Antibody mutations at the surface of a UPF0235 protein

The target is UPF0235 protein ENV53_11625 from a Candidatus Aminicenantes bacterium.

Target sequence: MKKIRSEAETLLFKVRVKTKSSRPGVEVLGNDELLVRVRAAPERGQANEELCQLLARYFNRPRQAVTIISGVTSSSKRVVIEGVESASKPASGGKK

Starting antibody Fv, with heavy and light chains each numbered sequentially: VH: QVQLVQSGAEVKKPGASVKVSCKASGYTFTGYYIHWVRQAPGQGLEYMGWISFDSGRTNYAQKFQGRVTMTRDTSISTVYMEVRRLRSDDTAVYYCATIRNGKAVWGQGTLVTVSS VL: DIVMTQSPSSLSASVGDRVTITCRASQNINELVHWYQHEPGKAPKLLIYAATVLTGGVTSRFSGSGSGTDFTLTISTLQPEDFATYYCLQTYSSPRTFGGGTKVDIK

Computed backbone of the complex, before any changes:
């Protein structure tokens, strides 16, 4: 039906980040928006690195496929993920 | 330092096939897609398609569907792109490329000349 | 397929000029456009990733802007090494598609 698919292409998400969480994980909010909880505090890039690792695992991609393109110092970020195959994306927002 | 090394230039006759290789050096293709792009003399860049290194799945731009086949050999970090039933307008420089951490790595290009 | 319409197709400029190149997408592609510099005989060189992000090792004379359908590459102070052809590339949907290119020639 549609030739426009996200598999094997570049995806862009608006990501809300909650730091210092005891329950790290990724939640799909819809509309290309994610909520990501990280254990790390917000300083010294630790939260950003944990964010990218969680997203890489969630999408079954290597870490290098994940890039924060804006909002590096903000709780609201834009993140690009390369090479996402639609078959690897959980429909229910699985725990990872 | 990351490099993509492509096979050498080829001269072919119309109706023949050509198979261009692209080998990763210093990096692995694991988890990545390899893209193929060509440029005919005097023309712009033309996107051909991709292959997933891990799964071998492919996606071809419609113009190339049915004439182009991409394959990979995971044991030697190499992908191949084959164009069949060559025509003179397939004369071009063919490039492989990957994207890693928002950065592009390109092969050096392979000139394929199709002449009668 | 998403059509990327580049303007202008060519331009003449002098060293020191500000150069602006535009791309229009046939549909909303968010910020998933990338800008390449290409000289014949060399591999294309990525300048700008995801509309605005300057690639490492690329001079800050280059900048990108835009979102949705209209995108711009700007060269603030043209240098002799910048005379090349520039392409936008969308990666929002398959197949990826290049714009037609903008050749920047010495005036």
């Amino acid at each position: 039906m549609k030739k426009i698919r996200s598999e094997a292409e570049t995806l862009l998400f608006k990501v809300r980040v909650k730091t210092k969480s005891s329950r790290p994980g990724v939640e799909v909010l819809g509309n290309d928006e994610l909520l990501v909880r990280v254990r790390a505090a917000p300083e010294r890039g630790q939260a950003n690195e944990e964010l990218c690792q969680l997203l890489a695992r969630y999408f079954n991609r290597p870490r290098q496929a994940v890039t924060i393109i804006s909002g590096v110092t903000s709780s609201s970020k834009r993140v690009v993920i390369e090479g996402v195959e639609s078959a690897s994306k959980p429909a229910s927002g699985g725990k990872k | 330092q990351v490099q993509l090394v492509q096979s050498g230039a080829e001269v072919k006759k119309p109706g023949a096939s050509v198979k261009v290789s692209c080998k990763a050096s210093g990096y692995t293709f694991t988890g990545y897609y390899i893209h193929w792009v060509r440029q005919a003399p005097g023309q712009g860049l033309e996107y051909m398609g991709w292959i997933s290194f891990d799964s071998g799945r492919t996606n071809y731009a419609q113009k190339f569907q049915g004439r182009v086949t991409m394959t990979r050999d995971t044991s030697i970090s190499t992908v191949y792109m084959e164009v069949r039933r060559l025509r003179s307008d397939d004369t071009a420089v063919y490039y492989c490329a990957t994207i890693r951490n928002g950065k592009a790595v390109w092969g050096q290009g392979t000139l394929v000349t199709v002449s009668s | 397929d998403i059509v990327m319409t580049q303007s202008p197709s060519s331009l003449s400029a002098s060293v020191g000029d500000r150069v602006t190149i535009t791309c229009r997408a046939s549909q909303n592609i968010n910020e998933l456009v990338h800008w390449y510099q290409h000289e014949p005989g060399k591999a294309p060189k990525l300048l700008i990733y995801a509309a605005t992000v300057l690639t490492g090792g690329v001079t800050s004379r280059f900048s990108g802007s835009g979102s949705g359908t209209d995108f711009t590459l700007t060269i603030s102070t043209l240098q002799p090494e910048d005379f090349a052809t520039y392409y936008c590339l969308q990666t929002y949907s398959s197949p990826r598609t290049f714009g037609g290119g903008t050749k920047v020639d010495i005036k």

Nothing here has been measured in a laboratory, and every structure and effect is a computed prediction.

The first round tests light L32K, replacing a CDR-L1 leucine that rests against the target's Thr10 and Leu12. Predicted affinity decreases sharply. The variant cannot be placed reliably on the target, so its contacts are unknown, but a charged lysine probably suits this hydrophobic spot poorly. The starting antibody remains the working design.

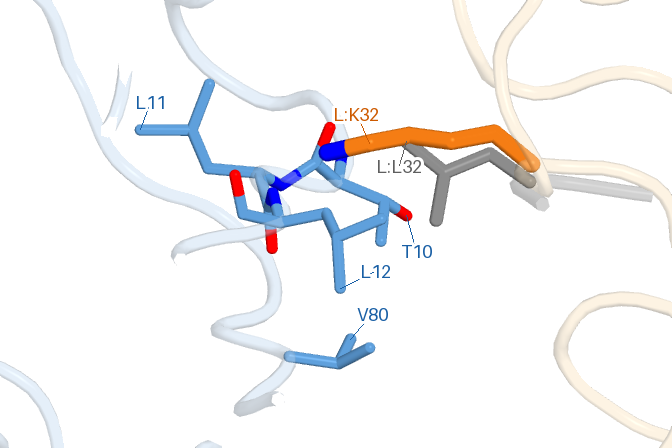
Light L32K overlaid on the earlier pose near target Thr10, Leu12 and Val80, with the old side chain gray, the new one orange and target residues blue. The close-ups each come from a single predicted structure, whose polar contacts are dashed; the text counts only contacts that most of the models share.

Round two introduces heavy Y32D in CDR-H1, where the tyrosine hydrogen-bonds to target Gln64. The variant is predicted to bind better and becomes the working design. The aspartate itself only grazes Gln64, but heavy Tyr33 now lies against target Arg61 and heavy Arg100 against Gln64. Removing the bulky ring may let these neighbours settle closer, and a negative charge may suit a region containing target Arg61 and Arg63.

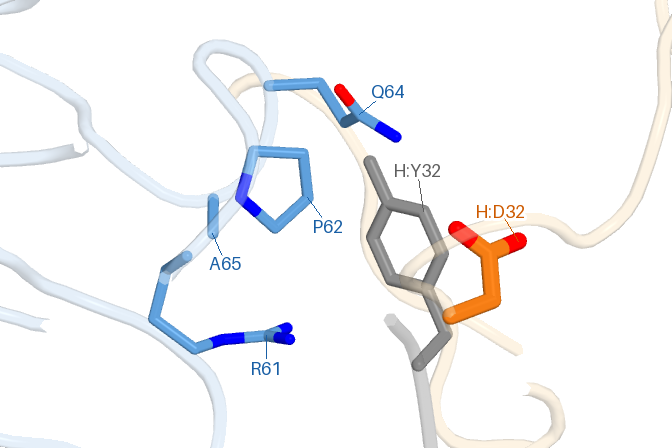
Heavy Y32D with target Arg61, Pro62, Gln64 and Ala65.

Light T91Q, in round three, alters a CDR-L3 threonine that hydrogen-bonds to target Thr10 through both backbone and side chain. The modelled interaction gets much weaker, and the mutation is dropped. Glutamine makes only marginal contact with target Thr10, Val80 and Glu82, while light Leu32 slips from Leu12 to Val80 and light Tyr49 from Val80 to Thr67. The longer side chain seems unable to preserve the close backbone pairing.

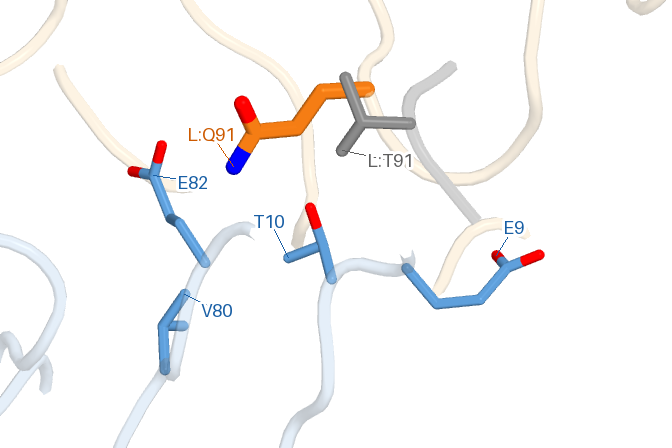
Light T91Q with target Glu9, Thr10, Val80 and Glu82.

Round four combines light T91R + S94D, changing the same threonine and a serine that touches and hydrogen-bonds to target Glu9. A large predicted loss follows, and neither mutation is kept. No dependable complex emerges. Arginine may be too large for position 91, and aspartate may repel Glu9, but their effects cannot be separated.

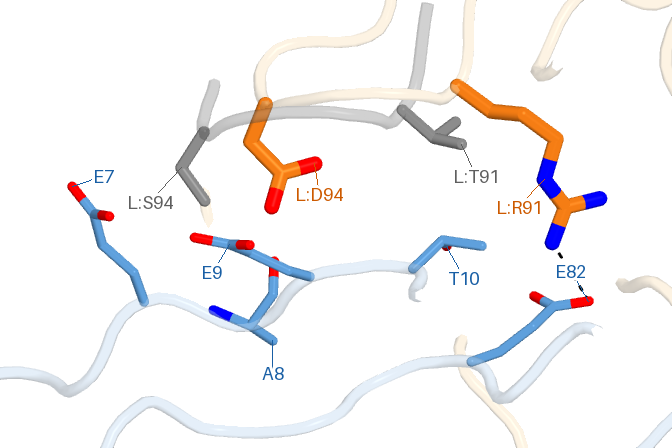
Light T91R + S94D with target Glu7, Glu9, Thr10 and Glu82.

In round five, heavy N101T replaces a CDR-H3 asparagine that lies against target Gln64 and pairs with its backbone. This is expected to reduce affinity, so asparagine stays. The pose shifts, and the threonine contacts target Thr67, Val80 and Glu82 instead. Heavy Tyr33 loses its contact with target Arg61 and its hydrogen bond to Glu85, and heavy Ile99 leaves Glu82. The new local contacts apparently do not repay what the shift costs elsewhere.

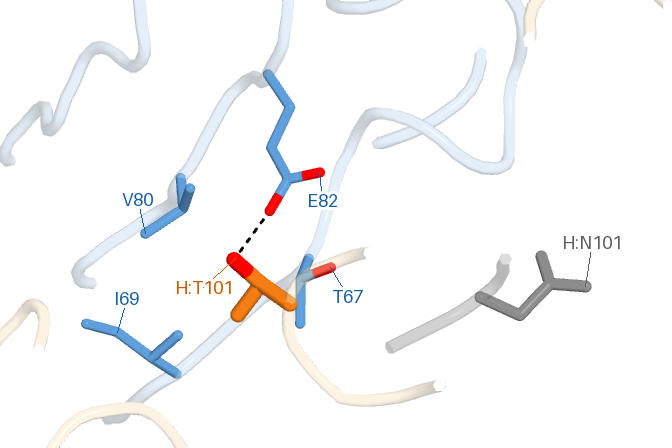
Heavy N101T with target Thr67, Ile69, Val80 and Glu82, the old binder overlaid on the new pose.

Round six makes heavy Y33H + R57L. The tyrosine touches target Arg61, Gly83 and Glu85 and hydrogen-bonds to Glu85, while the CDR-H2 arginine forms a salt bridge with that glutamate. Predicted affinity increases, and both mutations enter the working design. Histidine retains the Glu85 hydrogen bond and adds one to the Gly83 backbone, and leucine rests against Glu85. The smaller polar ring may fit this target loop more closely, although either mutation could be responsible. The salt bridge appears dispensable in this combination.

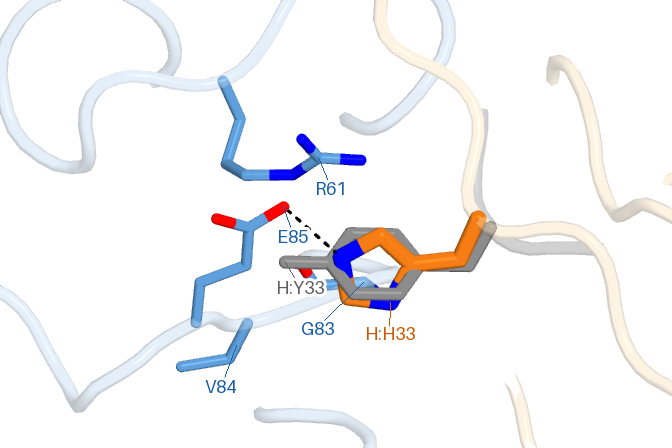
Heavy Y33H with target Arg61, Gly83, Val84 and Glu85.

Light V53L + S94R follows in round seven. The CDR-L2 valine touches target Ile69, and the serine by now hydrogen-bonds to Glu9 and the backbone of Glu7. The modelled interaction gets stronger, and the pair is carried forward. Leucine keeps the Ile69 contact, while arginine forms a salt bridge with Glu9 and reaches the backbones of target Ala8 and Val84. Light Thr91 and Tyr92 also gain bonds to target Thr10 and Glu9, respectively. A long, positive side chain plausibly secures this acidic loop, though the leucine may contribute too.

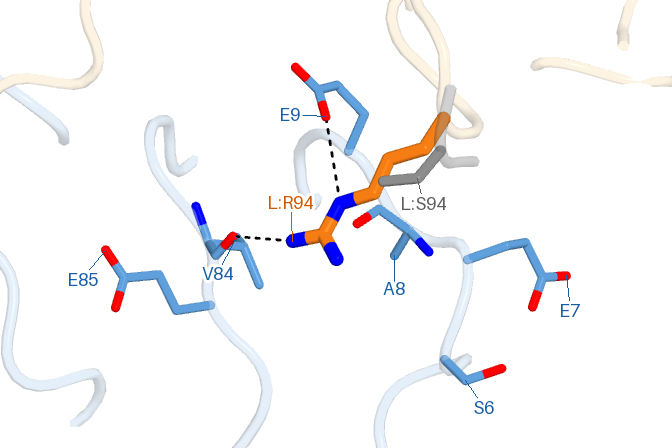
Light S94R with target Glu7, Ala8, Glu9 and Val84.

Round eight tries heavy G31D + S52Y, at a glycine that skims target Pro62 and a serine hydrogen-bonded to target Glu85. The variant is predicted to bind worse and is set aside. Both new residues hydrogen-bond to target Arg61, and the aspartate lies against Pro62. However, the serine's bond disappears, heavy His33 sits less closely against Glu85, and heavy Thr30 and Asp32 lose their bonds to target Gln64. The added bulk may disturb both polar sites.

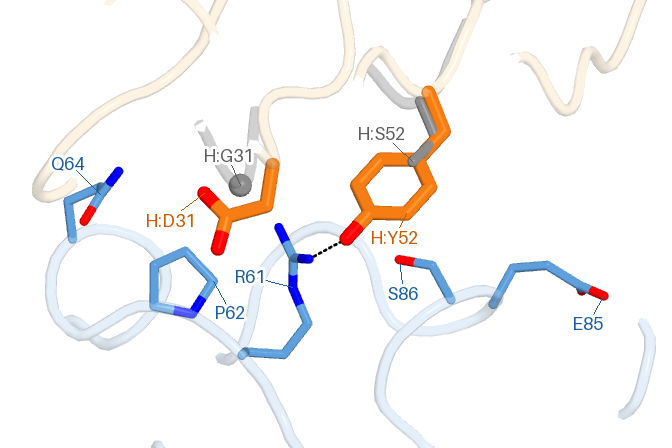
Heavy G31D + S52Y with target Arg61, Pro62, Gln64 and Glu85.

Heavy S55T + light N30L, in round nine, changes a serine hydrogen-bonded to target Glu85 and an asparagine just within reach of target Leu12. Predicted affinity is essentially unchanged, and the working design stands. Threonine gives up the hydrogen bond, while leucine makes fuller contact with Leu12. The effects may cancel, or both may be small.

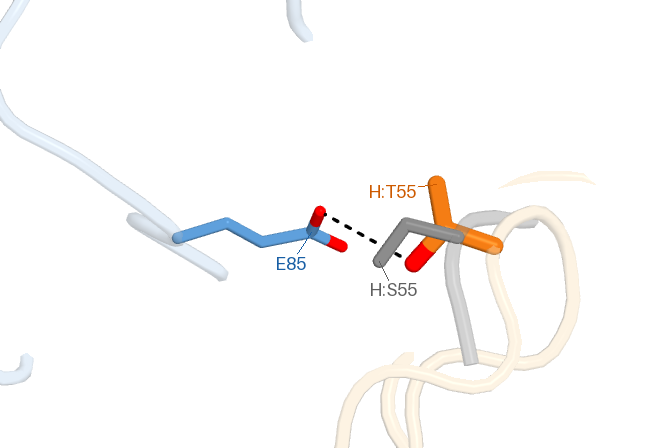
Heavy S55T with target Glu85.

Round ten pairs heavy G31D + light R94S, revisiting the glycine near target Pro62 and the arginine that engages target Glu7, Ala8, Glu9 and Val84. The result is a predicted loss, and both are discarded. Serine bonds to Glu7 and Glu9 but lacks the salt bridge and the reach to Ala8 and Val84. Aspartate again contacts target Arg61 and Pro62, and heavy Thr30 and Asp32 again release Gln64, while heavy Ser55 releases Glu85. The recurring Gln64 losses suggest that G31D unsettles CDR-H1, although it is never tested alone.

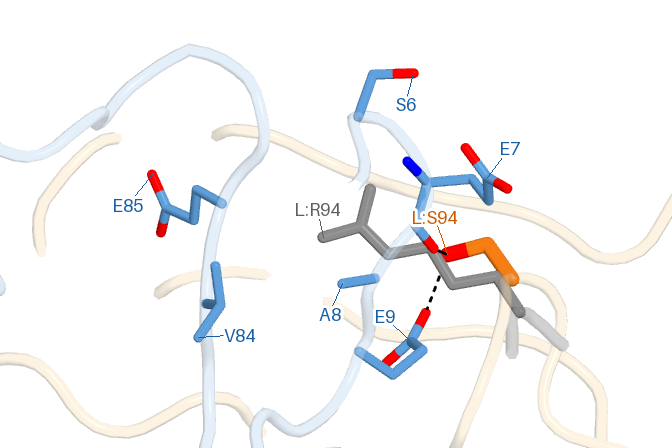
Light R94S with target Glu7, Ala8, Glu9 and Val84.

In round eleven, heavy R100Y + light R96K replaces an arginine lying against target Gln64 and another that forms salt bridges with target Glu9 and Glu82. The modelled interaction gets far weaker, so both arginines remain. Tyrosine scarcely meets Gln64, and heavy Thr30 loses its bond there. Lysine still touches Glu9 but makes neither salt bridge. Arginine's broad guanidinium group can probably span the glutamates as lysine's amine cannot, though the tyrosine may share the cost.

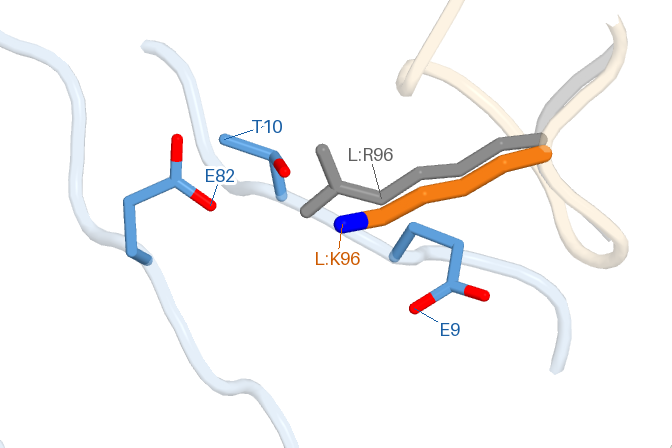
Light R96K with target Glu9, Thr10 and Glu82.

Round twelve tests light Y92R + R94T. The tyrosine rests against target Arg5 and uses its backbone to bond to Arg5 and Glu9, while the arginine holds its salt bridge with Glu9. Predicted affinity decreases, and the pair is not adopted. The new residues only brush target Ala8 and Glu7, respectively, and light Thr91 loses its backbone bonds to target Thr10. Heavy His33 and Trp50 pick up contacts with Glu9, but these apparently cannot offset the loosened CDR-L3.

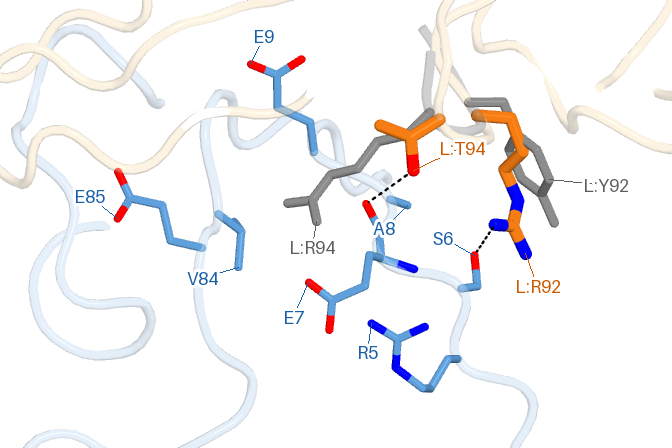
Light Y92R + R94T with target Arg5, Glu7, Ala8 and Glu9.

Heavy H33R + light Y49A is examined in round thirteen. The histidine bonds to target Gly83 and Glu85, and the framework tyrosine covers target Thr67, Ile69, Val80 and Glu82, hydrogen-bonding to the last. The pair is expected to reduce affinity greatly and is rejected. The binding geometry is too uncertain to interpret. Alanine presumably leaves a gap where the ring was, and arginine may crowd the histidine's site.

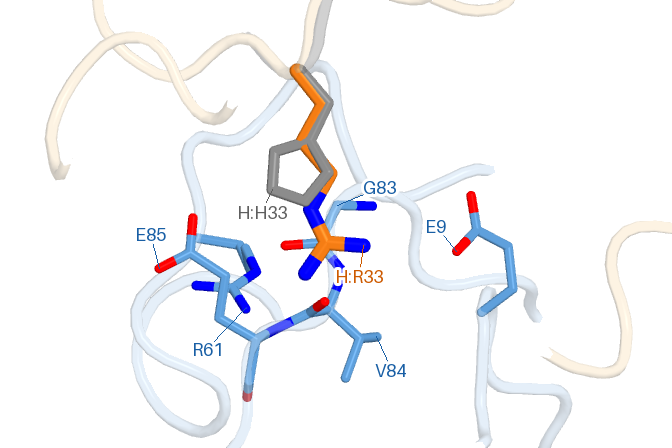
Heavy H33R overlaid on the earlier pose near target Arg61, Gly83, Val84 and Glu85.

Round fourteen introduces light T91R + S93L, at the threonine paired with target Thr10 and a serine hydrogen-bonded to target Arg5. This variant is predicted to bind much worse, leaving the working design unchanged. Again no trustworthy pose is found. Leucine cannot make the serine's side-chain bond, and every variant with a longer residue at position 91 fares badly, which suggests limited room there.

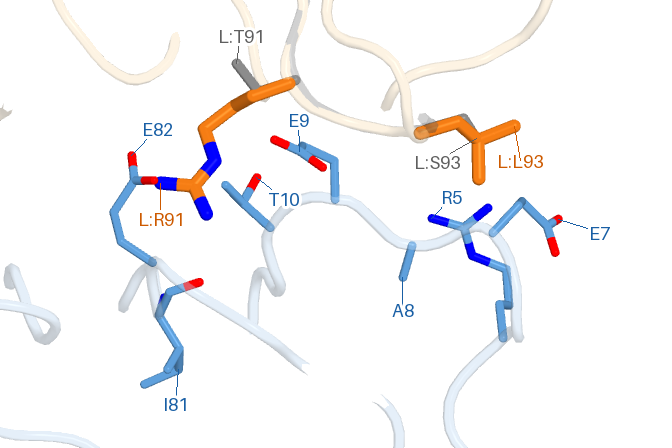
Light T91R + S93L overlaid on the earlier pose near target Arg5, Glu9, Thr10 and Glu82.

In round fifteen, heavy R100I alone replaces the arginine lying against target Gln64. The modelled interaction stays about as strong, and arginine is retained. Isoleucine also rests against Gln64, heavy Tyr27 gains a hydrogen bond to it, and heavy Thr30 bonds through its side chain instead of its backbone. Heavy Asp54 comes close to the like-charged target Glu85. Positive charge thus seems unnecessary at position 100, which points tentatively to light R96K as the main cost in round eleven.

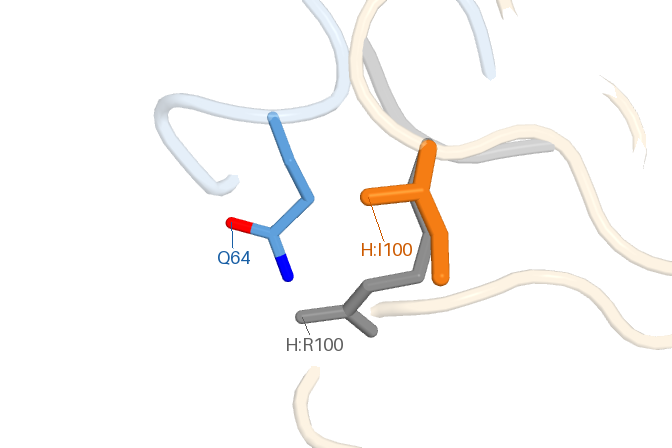
Heavy R100I with target Gln64.

The best design overall is the one from round seven, carrying heavy Y32D + Y33H + R57L and light V53L + S94R. It is predicted to bind far better than the starting antibody, with a confidently modelled interface.

Final sequences: VH: QVQLVQSGAEVKKPGASVKVSCKASGYTFTGDHIHWVRQAPGQGLEYMGWISFDSGLTNYAQKFQGRVTMTRDTSISTVYMEVRRLRSDDTAVYYCATIRNGKAVWGQGTLVTVSS VL: DIVMTQSPSSLSASVGDRVTITCRASQNINELVHWYQHEPGKAPKLLIYAATLLTGGVTSRFSGSGSGTDFTLTISTLQPEDFATYYCLQTYSRPRTFGGGTKVDIK

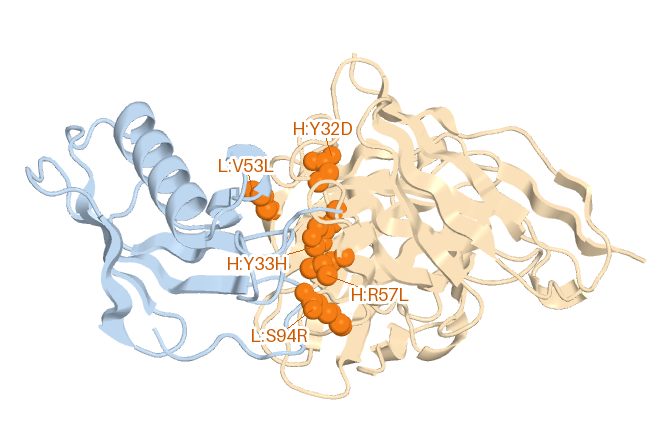
The whole final complex, with the target pale blue, the binder pale orange and the side chains that differ from the start as orange spheres.

The predictions favor a binder that pairs CDR-L3 closely with the target loop from Arg5 to Thr10. This means a small threonine at light 91, tyrosine and serine at light 92 and 93, and arginines at light 94 and 96 to meet target Glu9 and, from 96, Glu82. The target's strand residues Leu12, Ile69 and Val80 suit hydrophobic or aromatic partners, here light Leu32, Leu53 and Tyr49. On the heavy chain, the models prefer compact hydrogen-bonding residues around target Gly83 and Glu85, notably His33 and Ser52, with Asp32 and Asn101 engaging target Gln64. Heavy 100 accepts either arginine or isoleucine.

The clearest changes to avoid are lysine at light 32, longer side chains at light 91 and the pose-shifting threonine at heavy 101. Paired mutations also argue, less directly, against replacing light Arg94, Arg96 or Tyr49, or adding bulk at heavy 31 or 52.